# Substitutions in a minibinder against an MmcQ/YjbR family protein

The target is an MmcQ/YjbR family DNA-binding protein.

Target sequence: MNATGEDARRYALSLPDTTEQFAWGMPIFRVGGKLFLTLPEEETSMAVRCPIIDRDELVVAEPAKFWIAPHEAGNAWVRARLAALDDRAELEAIIADSWRQAAPRHLLGDDE

Starting binder sequence: MTKEEKILARVERRFKILIAKDPEAEKQHHVALLLILDDYGLTPEEEKKLMKIGIKLHAKVKKEWEESQ

Modelled complex:
């Protein structure tokens, strides 16, 4: 399935306490005030939270899907090409993982 | 240094690097500012304040870079 910005937006807004704002020419998404998703490049890509070690491995393993925007390289964020994702499950897993990294503890449950 | 002063010092250092690489990519530089501020768990009010200050700091750093060319 070729994912779109609308697919990403719809899923992100289904997550608890998530809001959308438009800034710097693109949609941005926050949970509890913390940024976890942007839709840059006219919503053809998304940027998500990803620990730097994992990010660097993803870019090596799947360069058609993942890359590092130079202005974002100093932070634990990775870009993904929406059309290159395999299916909705992959899209949702990437966004949900970013959301979990940003979400306040009470939204994640008490299993830590 | 205050927390605010430490944050803005990090922002300034990042702007110097980014402007030297691509002085015309202002939107990208402002996104970098947003990502830096996100690291600090700021209230919405603190973030808005520091975004405004950071945007002014960007203009200052860009002007200084231009004058050094």
């Amino acid at each position: 399935m070729n994912a779109t910005g609308e697919d990403a937006r719809r899923y992100a807004l289904s997550l608890p306490d998530t809001t959308e704002q438009f800034a710097w020419g693109m949609p941005i998404f926050r949970v509890g005030g913390k940024l976890f998703l942007t839709l840059p490049e006219e919503e053809t890509s998304m940027a998500v939270r990803c620990p730097i070690i994992d990010r660097d491995e993803l870019v090596v393993a799947e360069p058609a899907k993942f890359w590092i925007a130079p202005h974002e390289a100093g932070n634990a964020w990775v870009r993904a090409r929406l059309a290159a994702l395999d299916d909705r499950a992959e899209l949702e897993a990437i966004i949900a993982d970013s959301w979990r990294q940003a979400a306040p503890r009470h939204l994640l449950g008490d299993d830590e | 240094m205050t927390k605010e002063e430490k944050i803005l010092a990090r922002v300034e250092r990042r702007f110097k690097i980014l402007i030297a690489k691509d002085p015309e990519a202002e939107k990208q530089h402002h996104v970098a500012l947003l990502l830096i501020l996100d690291d600090y768990g700021l209230t919405p009010e603190e973030e808005k304040k520091l975004m405004k200050i950071g945007i002014k700091l960007h203009a200052k750093v860009k002007k200084e870079w231009e004058e050094s060319q």

All structures and binding effects described here are predicted by computation rather than measured in a laboratory.

1. Does R14K/Q28P strengthen the binder's hold on the target? No, predicted binding gets weaker, and the starting design stays. Originally, binder R14 in helix 1 hydrogen-bonds to the backbone of target P70, and Q28 in helix 2 rests against target H71. The variant cannot be placed reliably, so its contacts are unknown. Proline may disturb the helix, but its effect cannot be separated from lysine's.

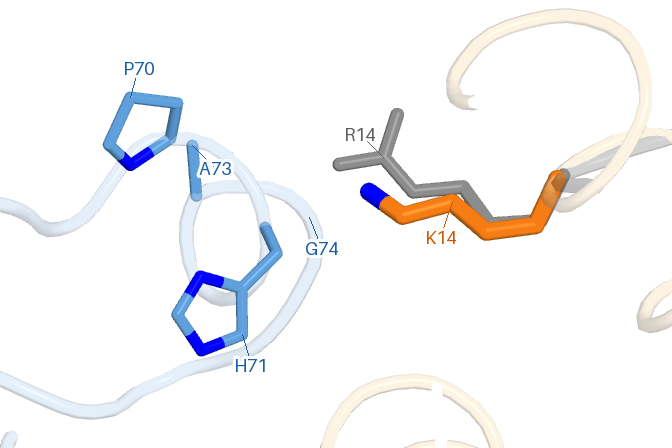
R14K is overlaid on the earlier pose near target P70, H71 and G74, with the old side chain gray, the new one orange and target residues blue. Throughout, dashed lines are the polar contacts of just the one model drawn; the text goes by what most predictions agree on, which may be fewer bonds.

2. Good or bad for binding: L35M/G41D? Good, by prediction, and both substitutions carry forward. In helix 2, binder L35 lies against target E72, N75 and W77, while methionine keeps only E72 and W77. Binder position 41, in a loop, makes no lasting contact before or after. These contacts do not explain the gain.

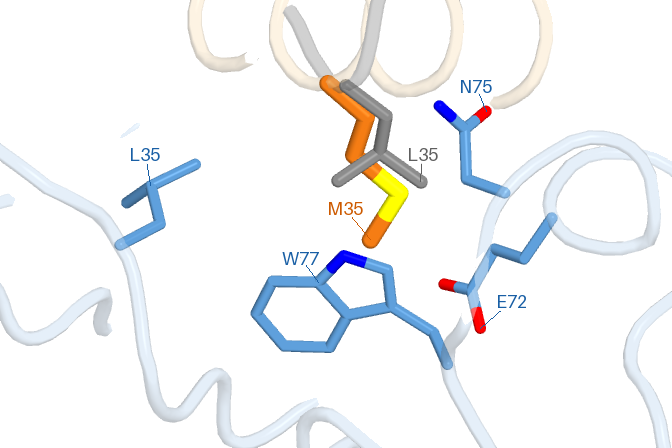
Binder L35M is shown with target L35, E72, N75 and W77.

3. Any binding penalty from H30L? None; it's a predicted bonus, and it is kept. At this helix 2 position, both histidine and leucine touch target W24. Nonpolar leucine may suit that broad aromatic ring better. Elsewhere, binder R14 gains contact with target G74 and a hydrogen bond to N75, which may contribute.

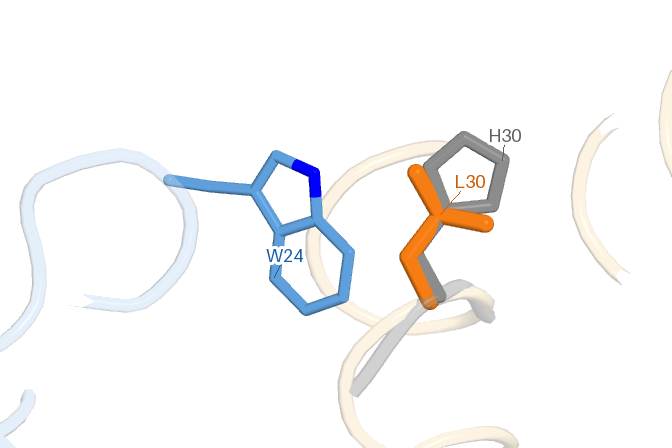
H30L is shown beside target W24.

4. Does V31T/M35L strengthen binding? Yes, in the model it does, making this the best design so far. In helix 2, binder V31 touches target W24, M26 and H71, whereas threonine keeps only H71. The restored binder L35 meets target E72, N75 and W77, as methionine does in the preceding design, and adds a hydrogen bond from its backbone to N75. That bond may help offset several lost contacts, including binder M51 with target W24, but neither substitution is tested alone.

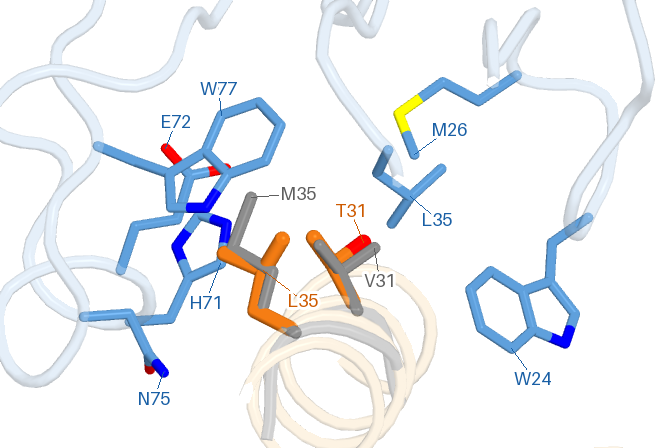
V31T/M35L is shown among target W24, M26, H71, E72, N75 and W77.

5. Good or bad for binding: L35H in the binder? Bad, with a large predicted loss, so leucine stays. Histidine still touches target E72, N75 and W77, but a hydrogen bond to W77 replaces the backbone bond to N75. A flat, polar ring probably fits beside the tryptophan less well than leucine does.

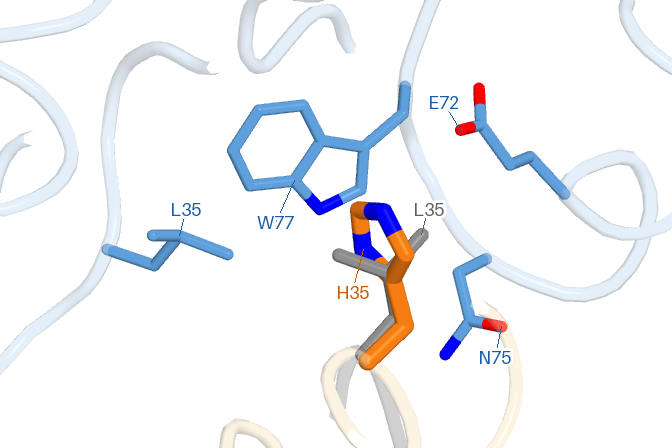
Binder L35H is shown with target E72, N75 and W77.

6. Any binding penalty from K21Q/T31H? None; the model gives a bonus, and both carry forward. Where binder T31 reaches only target H71, histidine nestles against M26, P40 and H71 and hydrogen-bonds to T38, H71 and E72. Its ring can both donate and accept hydrogen bonds, which seems to suit this partly polar site. Binder R14 and M51 also regain target G74 and W24, respectively. In helix 1, binder K21 has no stable contact and Q21 only grazes target P70, so H31 is the likelier contributor, though the pair leaves that unproven.

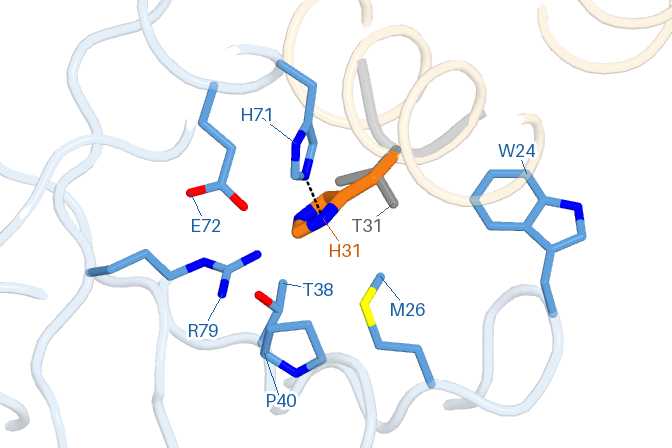
T31H is shown among target M26, T38, P40, H71 and E72.

7. Does H31Y/A32H strengthen the binder's hold? No, predicted binding gets much weaker, and neither is kept. Tyrosine retains target M26 and the hydrogen bond to T38 but loses histidine's bonds to H71 and E72, perhaps because it is too long. Next door, binder H32 presses against target H71, which alanine only brushes. Binder R14 and Q21 also gain bonds to H71, while R14 loses its hold on target G74 and N75.

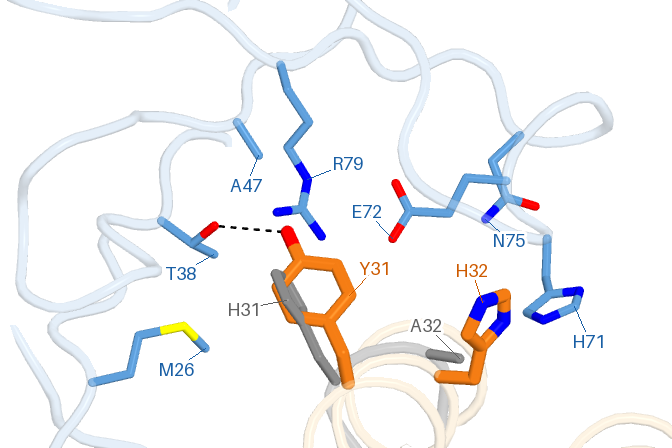
H31Y/A32H is shown with target M26, T38, H71, E72 and N75.

8. Good or bad for binding: R14A/E47K? Bad, by a wide computed margin, and both are dropped. Binder R14 hydrogen-bonds to target N75 and the backbone of G74, while alanine merely contacts H71. In helix 3, binder E47 forms a salt bridge with target R30, and lysine instead puts a positive charge near that positive arginine. Binder H31 also loses target H71. Both lost bonds and repulsion are plausible causes.

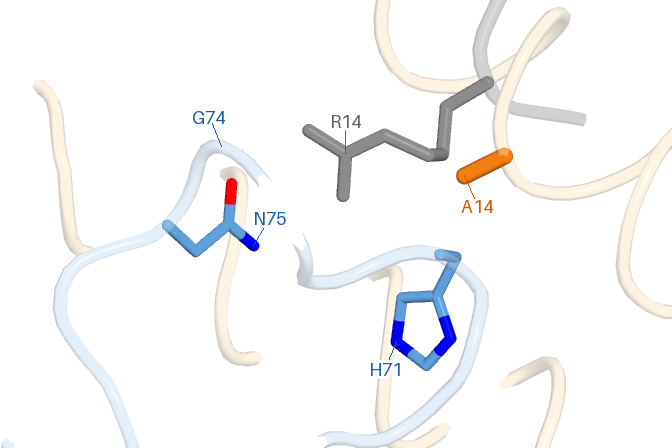
R14A is shown near target H71, G74 and N75.

9. Any binding penalty from L30W/D38I? Yes, a large predicted penalty, so the pair is discarded. Binder W30 touches target W24, as leucine does. In helix 2, binder D38 forms a salt bridge with target R49 and backbone-mediated hydrogen bonds with target K34 and L35. Isoleucine lies against R49 and W77 but makes none of these bonds. Losing the charge probably hurts, although the bulk of W30 may too.

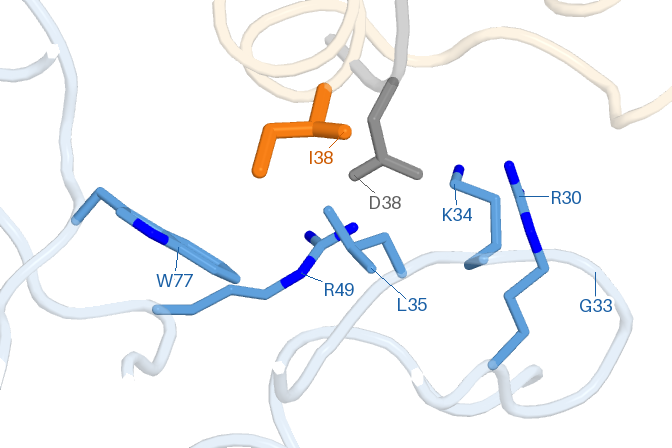
D38I is shown with target K34, L35, R49 and W77.

10. Does H31W/D39L strengthen binding? No, modelled binding gets far weaker, and the best design so far stands. Tryptophan spreads across target M26, I28, L35, T38, E72 and W77, yet of histidine's hydrogen bonds it keeps only that to E72. Binder D39 in helix 2 hydrogen-bonds to target N75, which leucine scarcely reaches. Broader contact apparently cannot make up for these polar interactions.

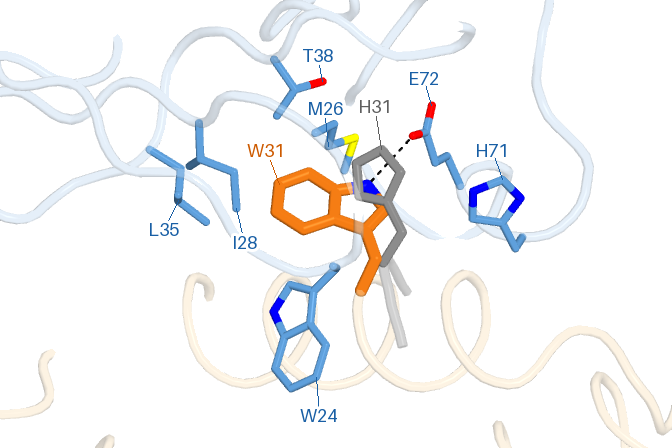
H31W is shown among target M26, I28, L35, T38 and E72.

11. Good or bad for binding: L35I in the binder? Bad; predicted binding falls steeply, and leucine stays. Isoleucine touches the same target E72, N75 and W77, but the backbone bond to N75 disappears, as does binder R14's contact with target G74. Since the isomers are similarly nonpolar, shape is the likely cause: isoleucine branches closer to the backbone.

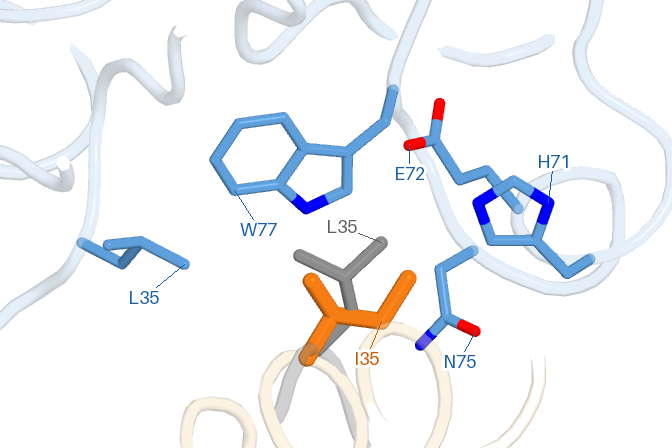
Binder L35I is shown beside target E72, N75 and W77.

12. Any binding penalty from R14L? Yes, a computed penalty, so arginine remains. Leucine only skims target H71, and its side chain cannot replace arginine's hydrogen bonds to G74 and N75. Binder H31 also trades target H71 for R79. This lone substitution suggests that a long hydrogen-bond donor is useful here.

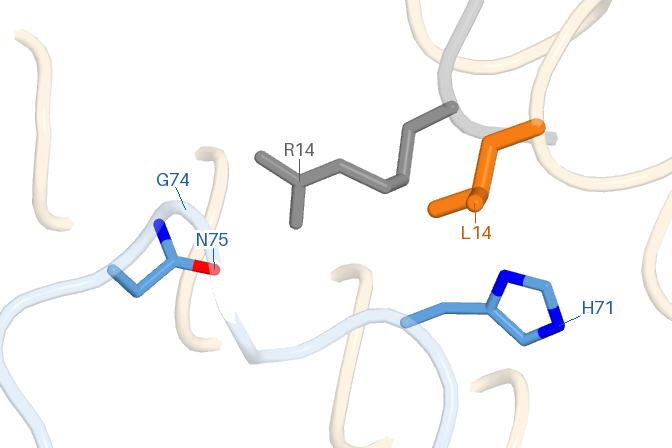
R14L is shown with target H71, G74 and N75.

13. Does L30V/H31Y strengthen the binder's hold? No, it is predicted to get much weaker, and neither is kept. Binder V30 still meets target W24. Y31 sits against target W24, M26, H71 and E72 with none of histidine's hydrogen bonds. Binder R14's bond to target N75 and binder E47's salt bridge to target R30 also vanish, so lost polar interactions may explain the drop.

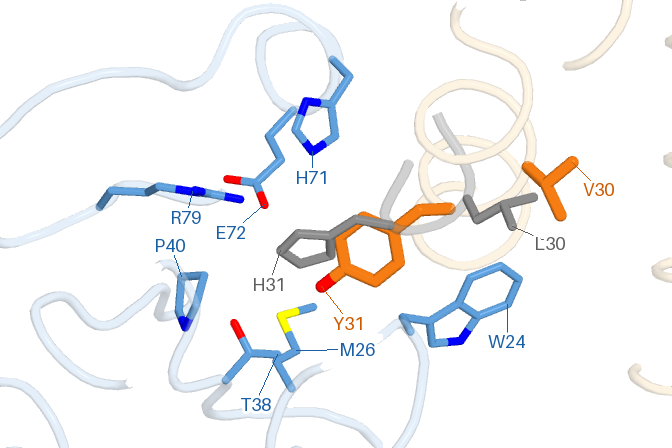
L30V/H31Y is shown with target W24, M26, T38, H71 and E72.

14. Good or bad for binding: H31P? Bad, severely so in the model, and histidine stays. Proline touches only target W24, giving up M26, P40 and the bonds to T38, H71 and E72. It also lacks the backbone NH used in helical hydrogen bonding, so it may distort helix 2.

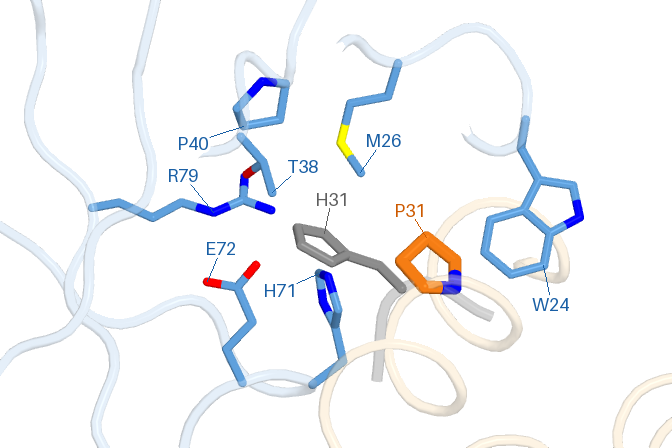
H31P is shown among target W24, M26, T38, P40, H71 and E72.

15. Any binding penalty from R10N/D38S? Yes, a penalty is predicted, and both are dropped. In helix 1, binder R10 just brushes target G74 and N75, and asparagine makes no steady contact. Binder S38 still touches target L35 and hydrogen-bonds to R49, but lacks aspartate's salt bridge and its bonds to target K34 and L35. Binder D39 now pairs with R49, which may soften the loss, while binder H31 lets go of target H71.

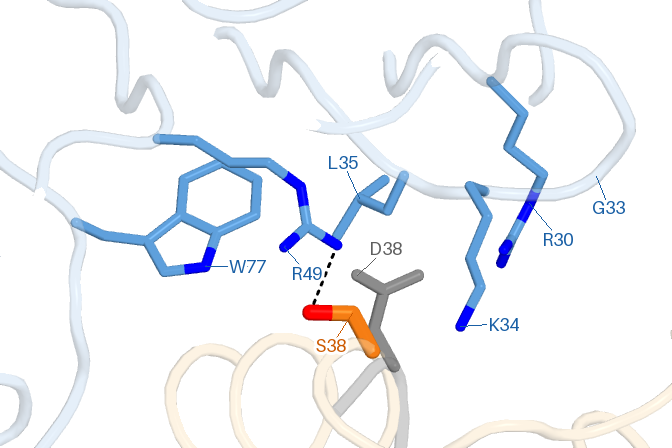
D38S is shown near target K34, L35 and R49.

16. Does Q21I/H31Y strengthen binding? No, computed binding gets far weaker, and the pair is discarded. Binder I21 loses glutamine's faint contact with target P70. Y31 hydrogen-bonds to target T38 and E72 but lacks histidine's bond to H71 and its contact with P40. Tyrosine has now fared poorly with different partners, which points to a poor fit without isolating it.

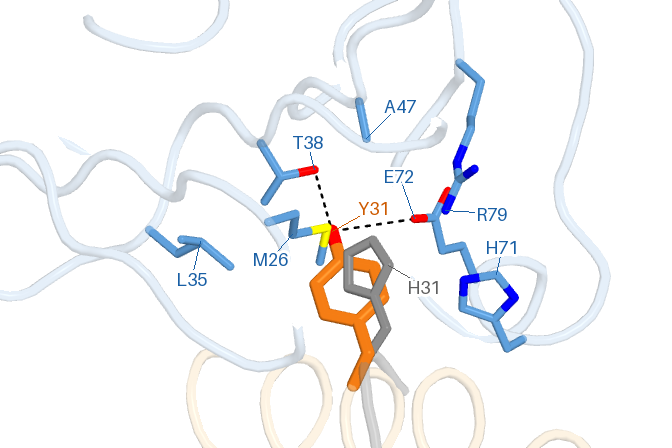
H31Y is shown with target M26, T38, H71 and E72.

17. Good or bad for binding: L35K in the binder? Bad, with a large predicted loss, so leucine is retained. Lysine forms a salt bridge with target E72 and still touches W77, but loses N75. Binder H31 also loses its bonds to target T38 and H71 and picks up A23 and W24. The new charge pair seems not to repay this disruption.

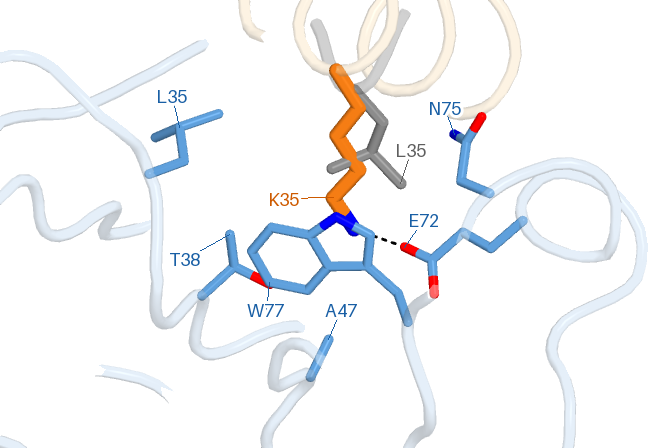
Binder L35K is shown with target T38, E72, N75 and W77.

The best design overall is design 6, which is predicted to bind far better than the start and has a confidently modelled interface. It carries K21Q/H30L/V31H/G41D, with binder position 35 back at leucine.

Final binder sequence: MTKEEKILARVERRFKILIAQDPEAEKQHLHALLLILDDYDLTPEEEKKLMKIGIKLHAKVKKEWEESQ

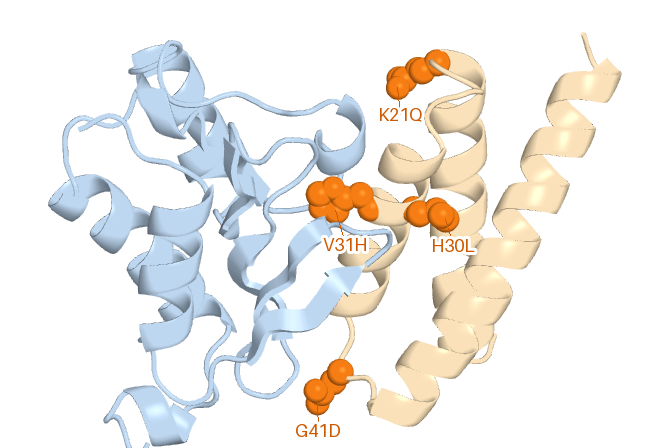
The final complex is shown with the target pale blue, the binder pale orange and the side chains that differ from the start as orange spheres.

The predictions favor an interface centered on binder helix 2. Position 31 does best with histidine, which hydrogen-bonds to target T38, H71 and E72. Position 35 favors leucine against target E72, N75 and W77, although methionine also appears in an improved design. Position 30 prefers leucine to histidine beside target W24, and position 38 appears to need an acidic side chain facing target R49. From helix 1, R14 supplies a long donor for target G74 and N75.

Binder D39 and E47 provide polar partners for target N75 and R30, though neither is tested alone. Binder L18, L34 and M51 add nonpolar contact and are never varied.

The predictions argue against histidine, isoleucine or lysine at binder position 35, proline at 31 and leucine at 14. Less directly, paired substitutions warn against larger aromatic rings at 31, proline at 28, an uncharged residue at 38 and a positive charge facing target R30.